# Fitting a nanobody to a bacterial GAF domain

A surface that mixes charged side chains, hydrophobic ones and exposed backbone poses a chemical problem: a binder must cover the oily parts without stranding polar groups away from water. Here that surface spanned helices and loops of a GAF domain-containing protein from Ancylobacter mangrovi.

Target: MKAAQDIGGRFDAVLSALLDGTAGSRTTLRIDLPEFGFHVNDVAGEARRPEEKSLRGETGIDQRAVETVKWLDRERRPLIQGDLSNTDVPAPQALIEIYGARAQMLAPIIVKDALQGWISVHYSKGARDWSAADTAALDEAVKSVQAIIAPYAGRL

Starting nanobody: QVQLVESGGGLVQAGGSLRLSCAASGFTFGIPVAYWYRQAPGKEREWVAAIMIGSGVARYADSVKGRFTISRDNAKNTVYLQMNSLKPEDTAVYYCNVEANRGPGRLEKYWGQGTQVTVSA

Computed backbone of the complex, before any changes:
């Protein structure tokens, strides 16, 4: 609990910086780290604008069955979606209808050739033309998470 | 067999109320989220309300906010739509829609057959 609380706080800090850097609506990390009790069906970290509903504790959806996540597992590179109403890879219906996302970016977290988790950036105010600066901020968040988990990766 | 069955539609005067039910059966891995949609004659199907089954977190279309309430009874595996202050513009076929877990790696969408709601002036 204490160790999981510490690493969760570090994840939240990375996501807060990503939220600010992209001017997004919500940022999340989902990651399987069984040693710390993290499973991808719940967020391991989250930052959000005050008006946005939190995804924390919403564990009922099998996240690895979601089409965007299956895409990440196949393609092993960021998924950049400027308009969730018009995309070749459908975003989760609940993300749109309940949590209000209209655009998103996802980036995979790869450990020992497995999709261990992913970072999401959500935007709720309409379609978004994601810039090179936005994708660079996402990449930097991925590197930060990789650095945080590196001491524990050997046990995965 | 998985099944969604809507009921509770009918003819009602403007200003009246109806409660729709969506009874789910055969979903052994659970239903994390449910939705109500409606389709008026000559129009596209539109989202009305949604609920996360576990937490009860709900969201509504602007056109029904404050008048409609989505809820669930997890013991009965049933989702409800309480419709108050009904207007003729609410006349439509109402559809239950769910996202259901069907096993590892399987999240699938299911639709009911619909129930007619008619609101007379």
């Amino acid at each position: 609990m204490k160790a999981a609380q510490d690493i969760g706080g570090r994840f939240d800090a990375v996501l807060s910086a990503l939220l600010d850097g992209t001017a997004g609506s919500r940022t999340t990390l989902r990651i399987d780290l069984p040693e710390f009790g993290f499973h991808v069906n719940d967020v391991a970290g989250e930052a959000r604008r005050p008006e946005e509903k939190s995804l924390r504790g919403e564990t009922g959806i099998d996240q690895r069955a979601v089409e965007t996540v299956k895409w990440l597992d196949r393609e092993r590179r960021p998924l950049i979606q400027g308009d969730l109403s018009n995309t070749d890879v459908p975003a989760p219906q609940a993300l749109i209808e309940i949590y209000g996302a209209r655009a998103q970016m996802l980036a995979p977290i790869i450990v020992k050739d497995a999709l261990q988790g992913w970072i999401s950036v959500h935007y709720s105010k309409g379609a978004r033309d994601w810039s090179a600066a936005d994708t660079a901020a996402l990449d930097e968040a991925v590197k930060s998470v990789q650095a945080i988990i590196a001491p524990y990766a050997g046990r995965l | 067999q998985v099944q969604l069955v809507e009921s509770g539609g009918g003819l009602v005067q403007a200003g009246g109320s109806l409660r729709l039910s969506c009874a789910a059966s055969g979903f052994t891995f659970g239903i994390p989220v449910a939705y109500w949609y409606r389709q008026a004659p000559g129009k596209e199907r539109e989202w009305v309300a949604a609920i996360m089954i576990g937490s009860g977190v709900a969201r509504y279309a602007d056109s029904v906010k404050g008048r409609f309430t989505i809820s669930r009874d997890n013991a009965k595996n049933t989702v409800y739509l309480q419709m108050n202050s009904l207007k003729p513009e609410d006349t439509a076929v109402y559809y239950c829609n769910v996202e259901a877990n069907r096993g590892p790696g399987r999240l699938e969408k299911y639709w009911g057959q619909g129930t007619q709601v008619t609101v007379s002036a």

All structures and binding effects described here were computed, and none was measured. Each mutant was made from and compared with the template, the best design up to that point. Substitutions are always in the nanobody, and numbering is sequential along each chain rather than by an antibody scheme.

## Y35R and N101S

In CDR1, Tyr35 lay against the target's Gln93 and Glu97 and hydrogen-bonded to its Ala94 backbone. In CDR3, Asn101 bonded to the target's Gly60 backbone. The mutant ranked far worse. It had no reliable binding pose, so neither substitution could be singled out.

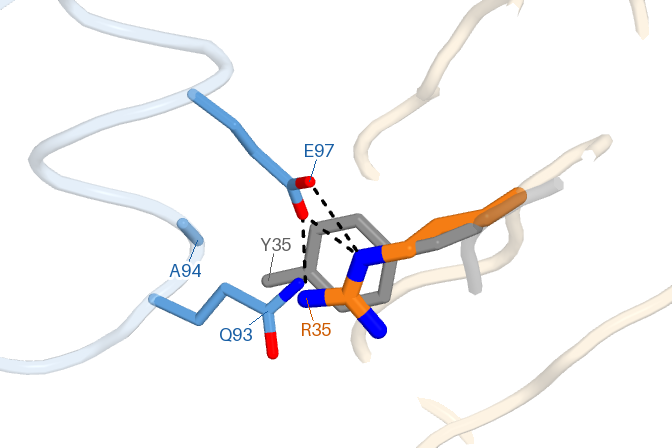
Y35R near the target's Gln93, Ala94 and Glu97, with the old side chain gray, the new one orange and target residues blue. These views use one predicted model apiece and draw its polar contacts as dashes; the description keeps to bonds found in a majority of the models.

## Y35T and M52Y

Tyr35 was changed together with Met52 of CDR2, which rested on the target's Glu58 and Ile98. The pair was predicted to be highly damaging. The complex could not be modelled with confidence; threonine may have been too short, or tyrosine too bulky.

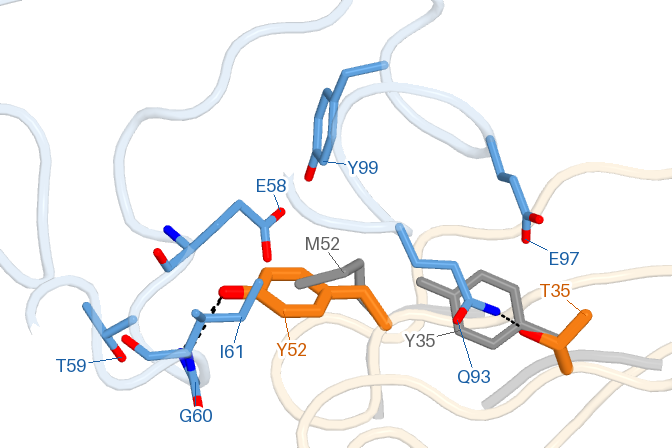
M52Y and Y35T amid the target's Glu58, Ile61, Gln93, Glu97 and Tyr99.

## N97K and G105Y

In CDR3, Asn97 hydrogen-bonded to the target's Gln93, and the Gly105 backbone to its Asp62 and Lys70. This mutant ranked better and became the template. Lys97 kept the Gln93 bond, while Tyr105 kept the Asp62 bond and leaned on the target's Arg64. The nanobody's Val33 gained packing against Ile61 and Ala94, although its Lys109 slipped from Gln93. Added packing may explain the gain, which belonged to the pair.

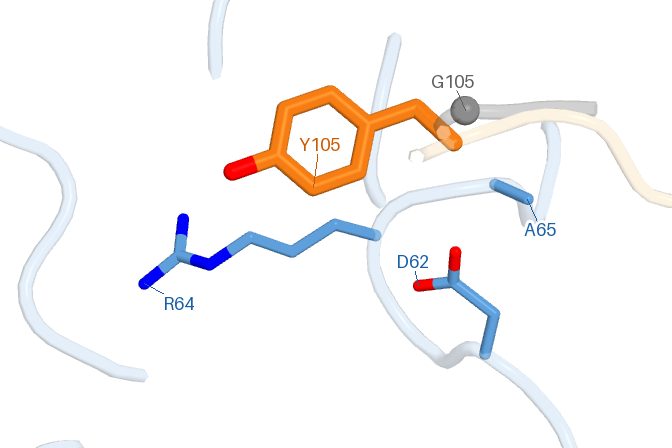
G105Y beside the target's Asp62, Arg64 and Ala65.

## Y35M and I51F

Tyr35 contacted the target's Gln93 and Ala94, whereas Ile51 of CDR2 only grazed its Ile98. Replacing both ranked far worse. No dependable pose emerged, though methionine would lack the ring and hydroxyl, and phenylalanine might crowd CDR2.

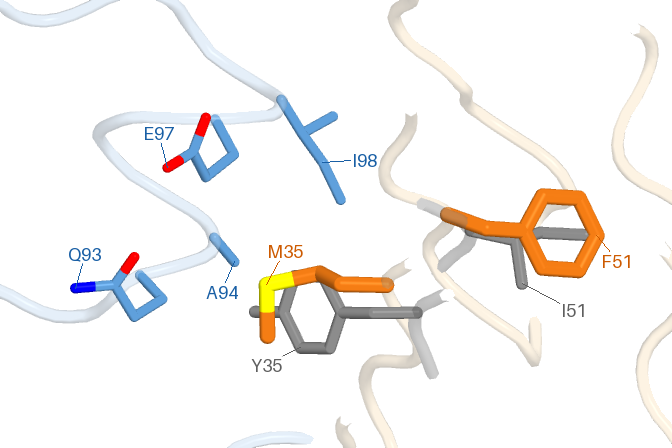
Y35M and I51F with the target's Gln93, Ala94, Glu97 and Ile98.

## S55Y and Y105H

Ser55 of CDR2 hydrogen-bonded to the target's Glu58, and Tyr105 engaged its Asp62 and Arg64. The prediction for this pair was severely damaging. The binding mode became uncertain, perhaps because a large ring could not reproduce serine's short-range bond, though His105 may have contributed.

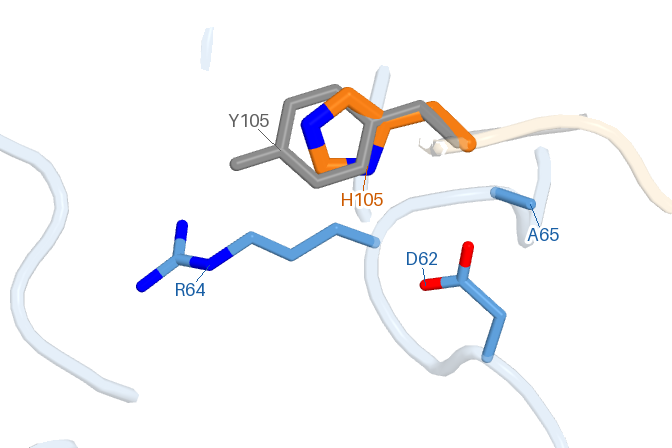
Y105H next to the target's Asp62, Arg64 and Ala65.

## Y35V and K109Y

Tyr35 held the target's Gln93 and Ala94, while Lys109 of CDR3 was only marginally near Gln93. The mutant ranked far below the template. Both new side chains merely brushed Gln93, and a new bond from the framework's Trp47 to the target's Glu97 did not compensate. Valine was probably too short to replace the ring.

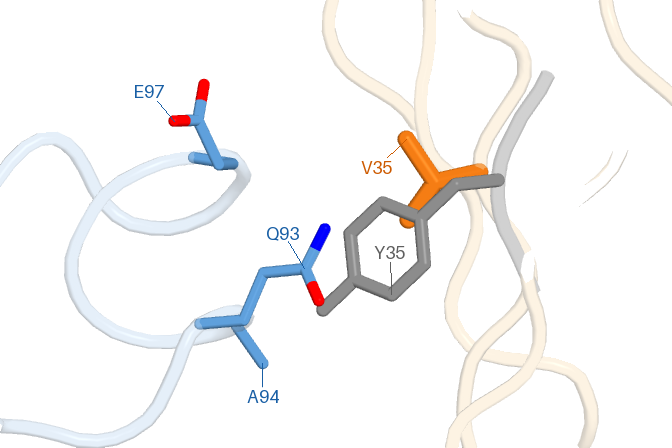
Y35V facing the target's Gln93, Ala94 and Glu97.

## I51T and R59H

Ile51 skimmed the target's Ile98. Arg59, also in CDR2, packed against the target's Glu97 and Ile98 and bonded to the Glu97 backbone. The substitutions were predicted to be tolerated, without a gain, and were not kept. Thr51 stayed peripheral and His59 retained only the Glu97 packing, suggesting that arginine's other contacts were dispensable here.

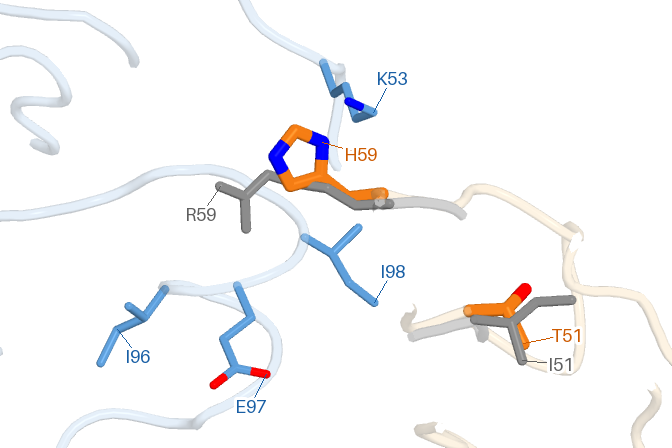
R59H and I51T near the target's Lys53, Ile96, Glu97 and Ile98.

## A58T

Ala58 of CDR2 made only glancing contact with the target's Lys53. The ranking was essentially unchanged, and the template stayed. Threonine was just as remote, which probably explains the indifference, although the nanobody's Arg59 now lay near the like-charged Arg102 of the target.

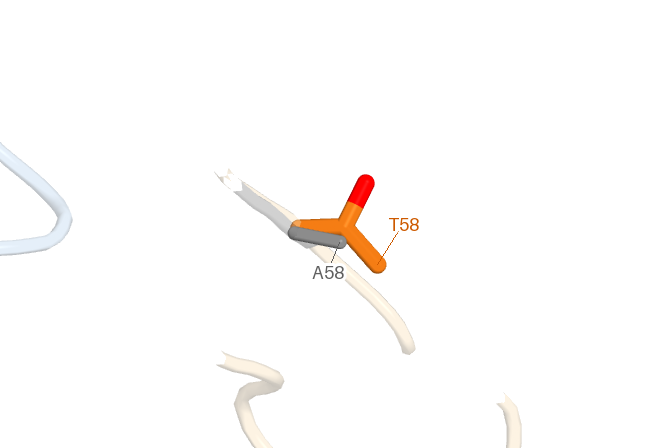
A58T, with no target residue close enough to be drawn.

## V33A

Val33 of CDR1 sat against the target's Ile61 and Ala94. Trimming it ranked worse. Alanine lost Ile61 and scarcely reached Ala94, and this missing hydrophobic contact apparently outweighed a new bond from the nanobody's Glu99 to the target's Gln93 backbone.

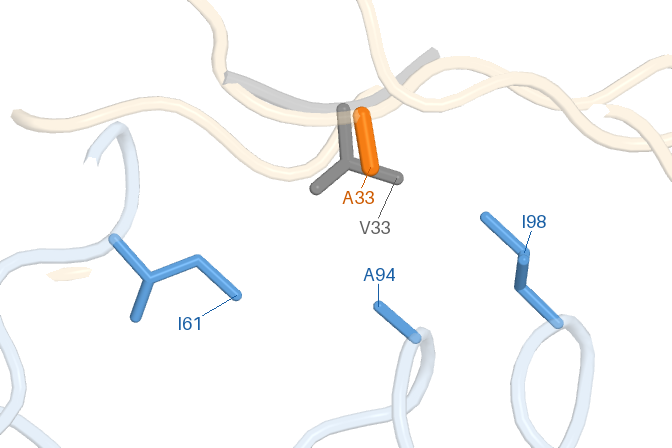
V33A with the target's Ile61, Ala94 and Ile98.

## N101F

Asn101 now hydrogen-bonded to the backbone of the target's Gly60 and Asp62. Phenylalanine here was predicted to be very damaging. No trustworthy pose remained. A large nonpolar ring cannot make those bonds, so the amide's fit to this loop probably mattered.

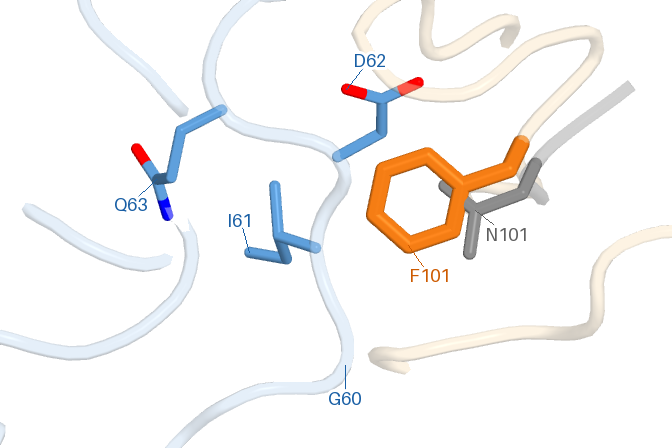
N101F laid onto the template's pose, beside the target's Gly60, Ile61, Asp62 and Gln63.

## L107F

Leu107 of CDR3 hovered at the edge of the target's Ile61, Ala65 and Val66. The substitution was predicted to be advantageous and entered the template. Phe107 settled onto Ile61 and Ala65, while the nanobody's Glu99 packed against the target's Gln93 and bonded to the backbone of Gln93 and Ala94. The larger ring likely filled hydrophobic space that leucine had left open.

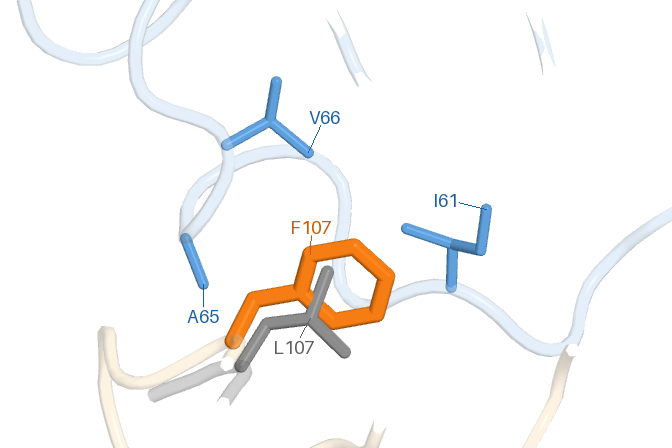
L107F by the target's Ile61, Ala65 and Val66.

## Y35W and I51V

Tyr35 touched the target's Gln93, Ala94 and Glu97, and Ile51 remained on the fringe of its Ile98. This combination ranked much worse. Val51 changed little, but Trp35 kept only Gln93, and the nanobody's Glu99 lost its hold. The bulkier indole may have disturbed that polar arrangement.

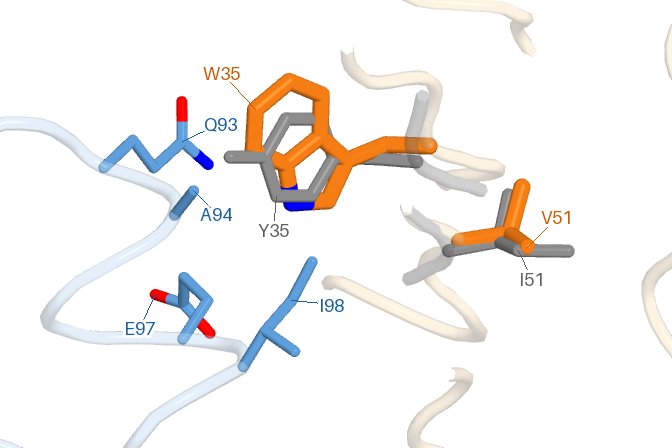
Y35W and I51V near the target's Gln93, Ala94, Glu97 and Ile98.

## E99D and F107I

Glu99 of CDR3 bonded to the target's Gln93 and Ala94 backbone, and Phe107 covered its Ile61 and Ala65. Shrinking both was predicted to be strongly damaging. Asp99 lost the bonds and Ile107 retained only Ala65, so insufficient reach at either position could be responsible.

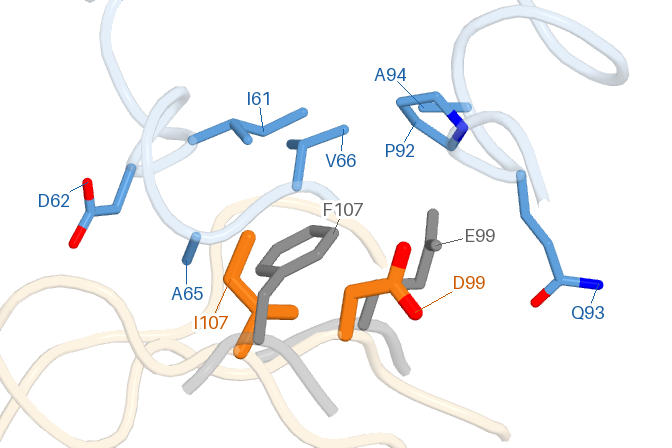
F107I and E99D with the target's Ile61, Ala65, Pro92, Gln93 and Ala94.

## Y105D and F107L

Tyr105 lay along the target's Arg64, with a backbone bond to its Lys70, while Phe107 rested on its Ile61 and Ala65. The mutant ranked far worse. Asp105 made a backbone bond to the target's Asp62 but put two negative charges close together. Leu107 again fell short, and the nanobody's Glu99 contacts vanished. Repulsion plausibly compounded the loss of phenylalanine.

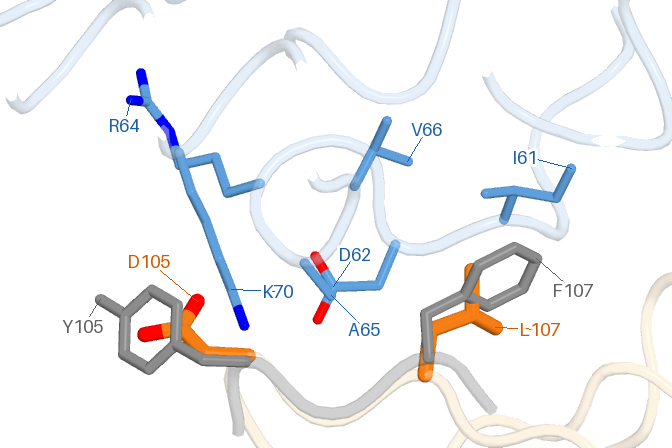
Y105D and F107L among the target's Ile61, Asp62, Arg64, Ala65, Val66 and Lys70.

## Y35H and A50G

Tyr35 contacted the target's Gln93, Ala94 and Glu97, and Ala50 of CDR2 abutted its Ile98. The mutant ranked far better and took over as the template. His35 packed against Gln93 and Ile98, from which Gly50 largely withdrew, and Phe107 extended onto the target's Val66 and Pro92. Hydrogen bonds from position 35 to Ala94 and from the framework's Tyr37 to Gln93 were lost. The two smaller residues may together have allowed closer seating.

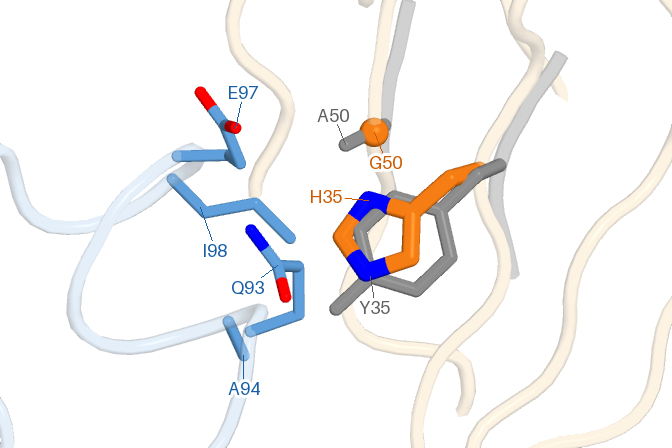
Y35H and A50G beside the target's Gln93, Ala94, Glu97 and Ile98.

## H35Y and S55T

His35 lay against the target's Gln93 and Ile98, and Ser55 bonded to its Glu58. This mutant ranked worse and was set aside. The Tyr35 and Tyr37 hydrogen bonds returned, and Thr55 engaged Glu58 more extensively. However, the nanobody's Arg59 lost packing on the target's Lys53 and Glu97, and its Glu99 lost the Gln93 backbone bond. These mixed changes did not clearly explain the decline.

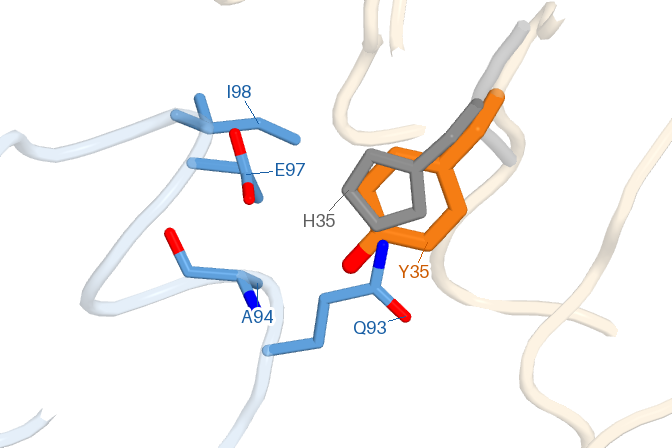
H35Y near the target's Gln93, Ala94, Glu97 and Ile98.

## What the target wants

The best design carried Y35H, A50G, N97K, G105Y and L107F. It ranked far better than the starting nanobody, with a confidently predicted interface.

Final nanobody: QVQLVESGGGLVQAGGSLRLSCAASGFTFGIPVAHWYRQAPGKEREWVAGIMIGSGVARYADSVKGRFTISRDNAKNTVYLQMNSLKPEDTAVYYCKVEANRGPYRFEKYWGQGTQVTVSA

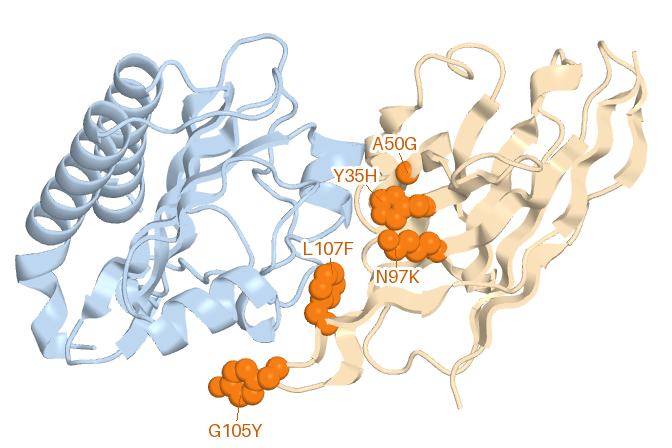
The final complex, with the target pale blue, the nanobody pale orange and side chains that differ from the start as orange spheres.

The predictions favored hydrophobic cover around the target's Ile61, supplied by the nanobody's Pro32, Val33 and Phe107, the last also reaching Ala65, Val66 and Pro92. They favored a polar amide at nanobody position 101 for the target's Gly60 and Asp62 backbone. Single substitutions supported the choices at 33, 101 and 107.

Evidence elsewhere came from pairs. The predictions preferred a compact polar ring, His35, alongside Gly50, facing the target's Gln93 and Ile98, and glutamate's reach at nanobody position 99. Met52 and Ser55 stayed against the target's Glu58, while Lys97 and Tyr105 were favored together. Nanobody positions 58 and 59 accepted the changes tried.

The predictions argued against smaller side chains at nanobody positions 33 and 107 and a nonpolar ring at 101. Less certainly, they disfavored non-aromatic residues or tryptophan at 35, tyrosine at 52 or 55, and an acid at 105 beside the target's Asp62.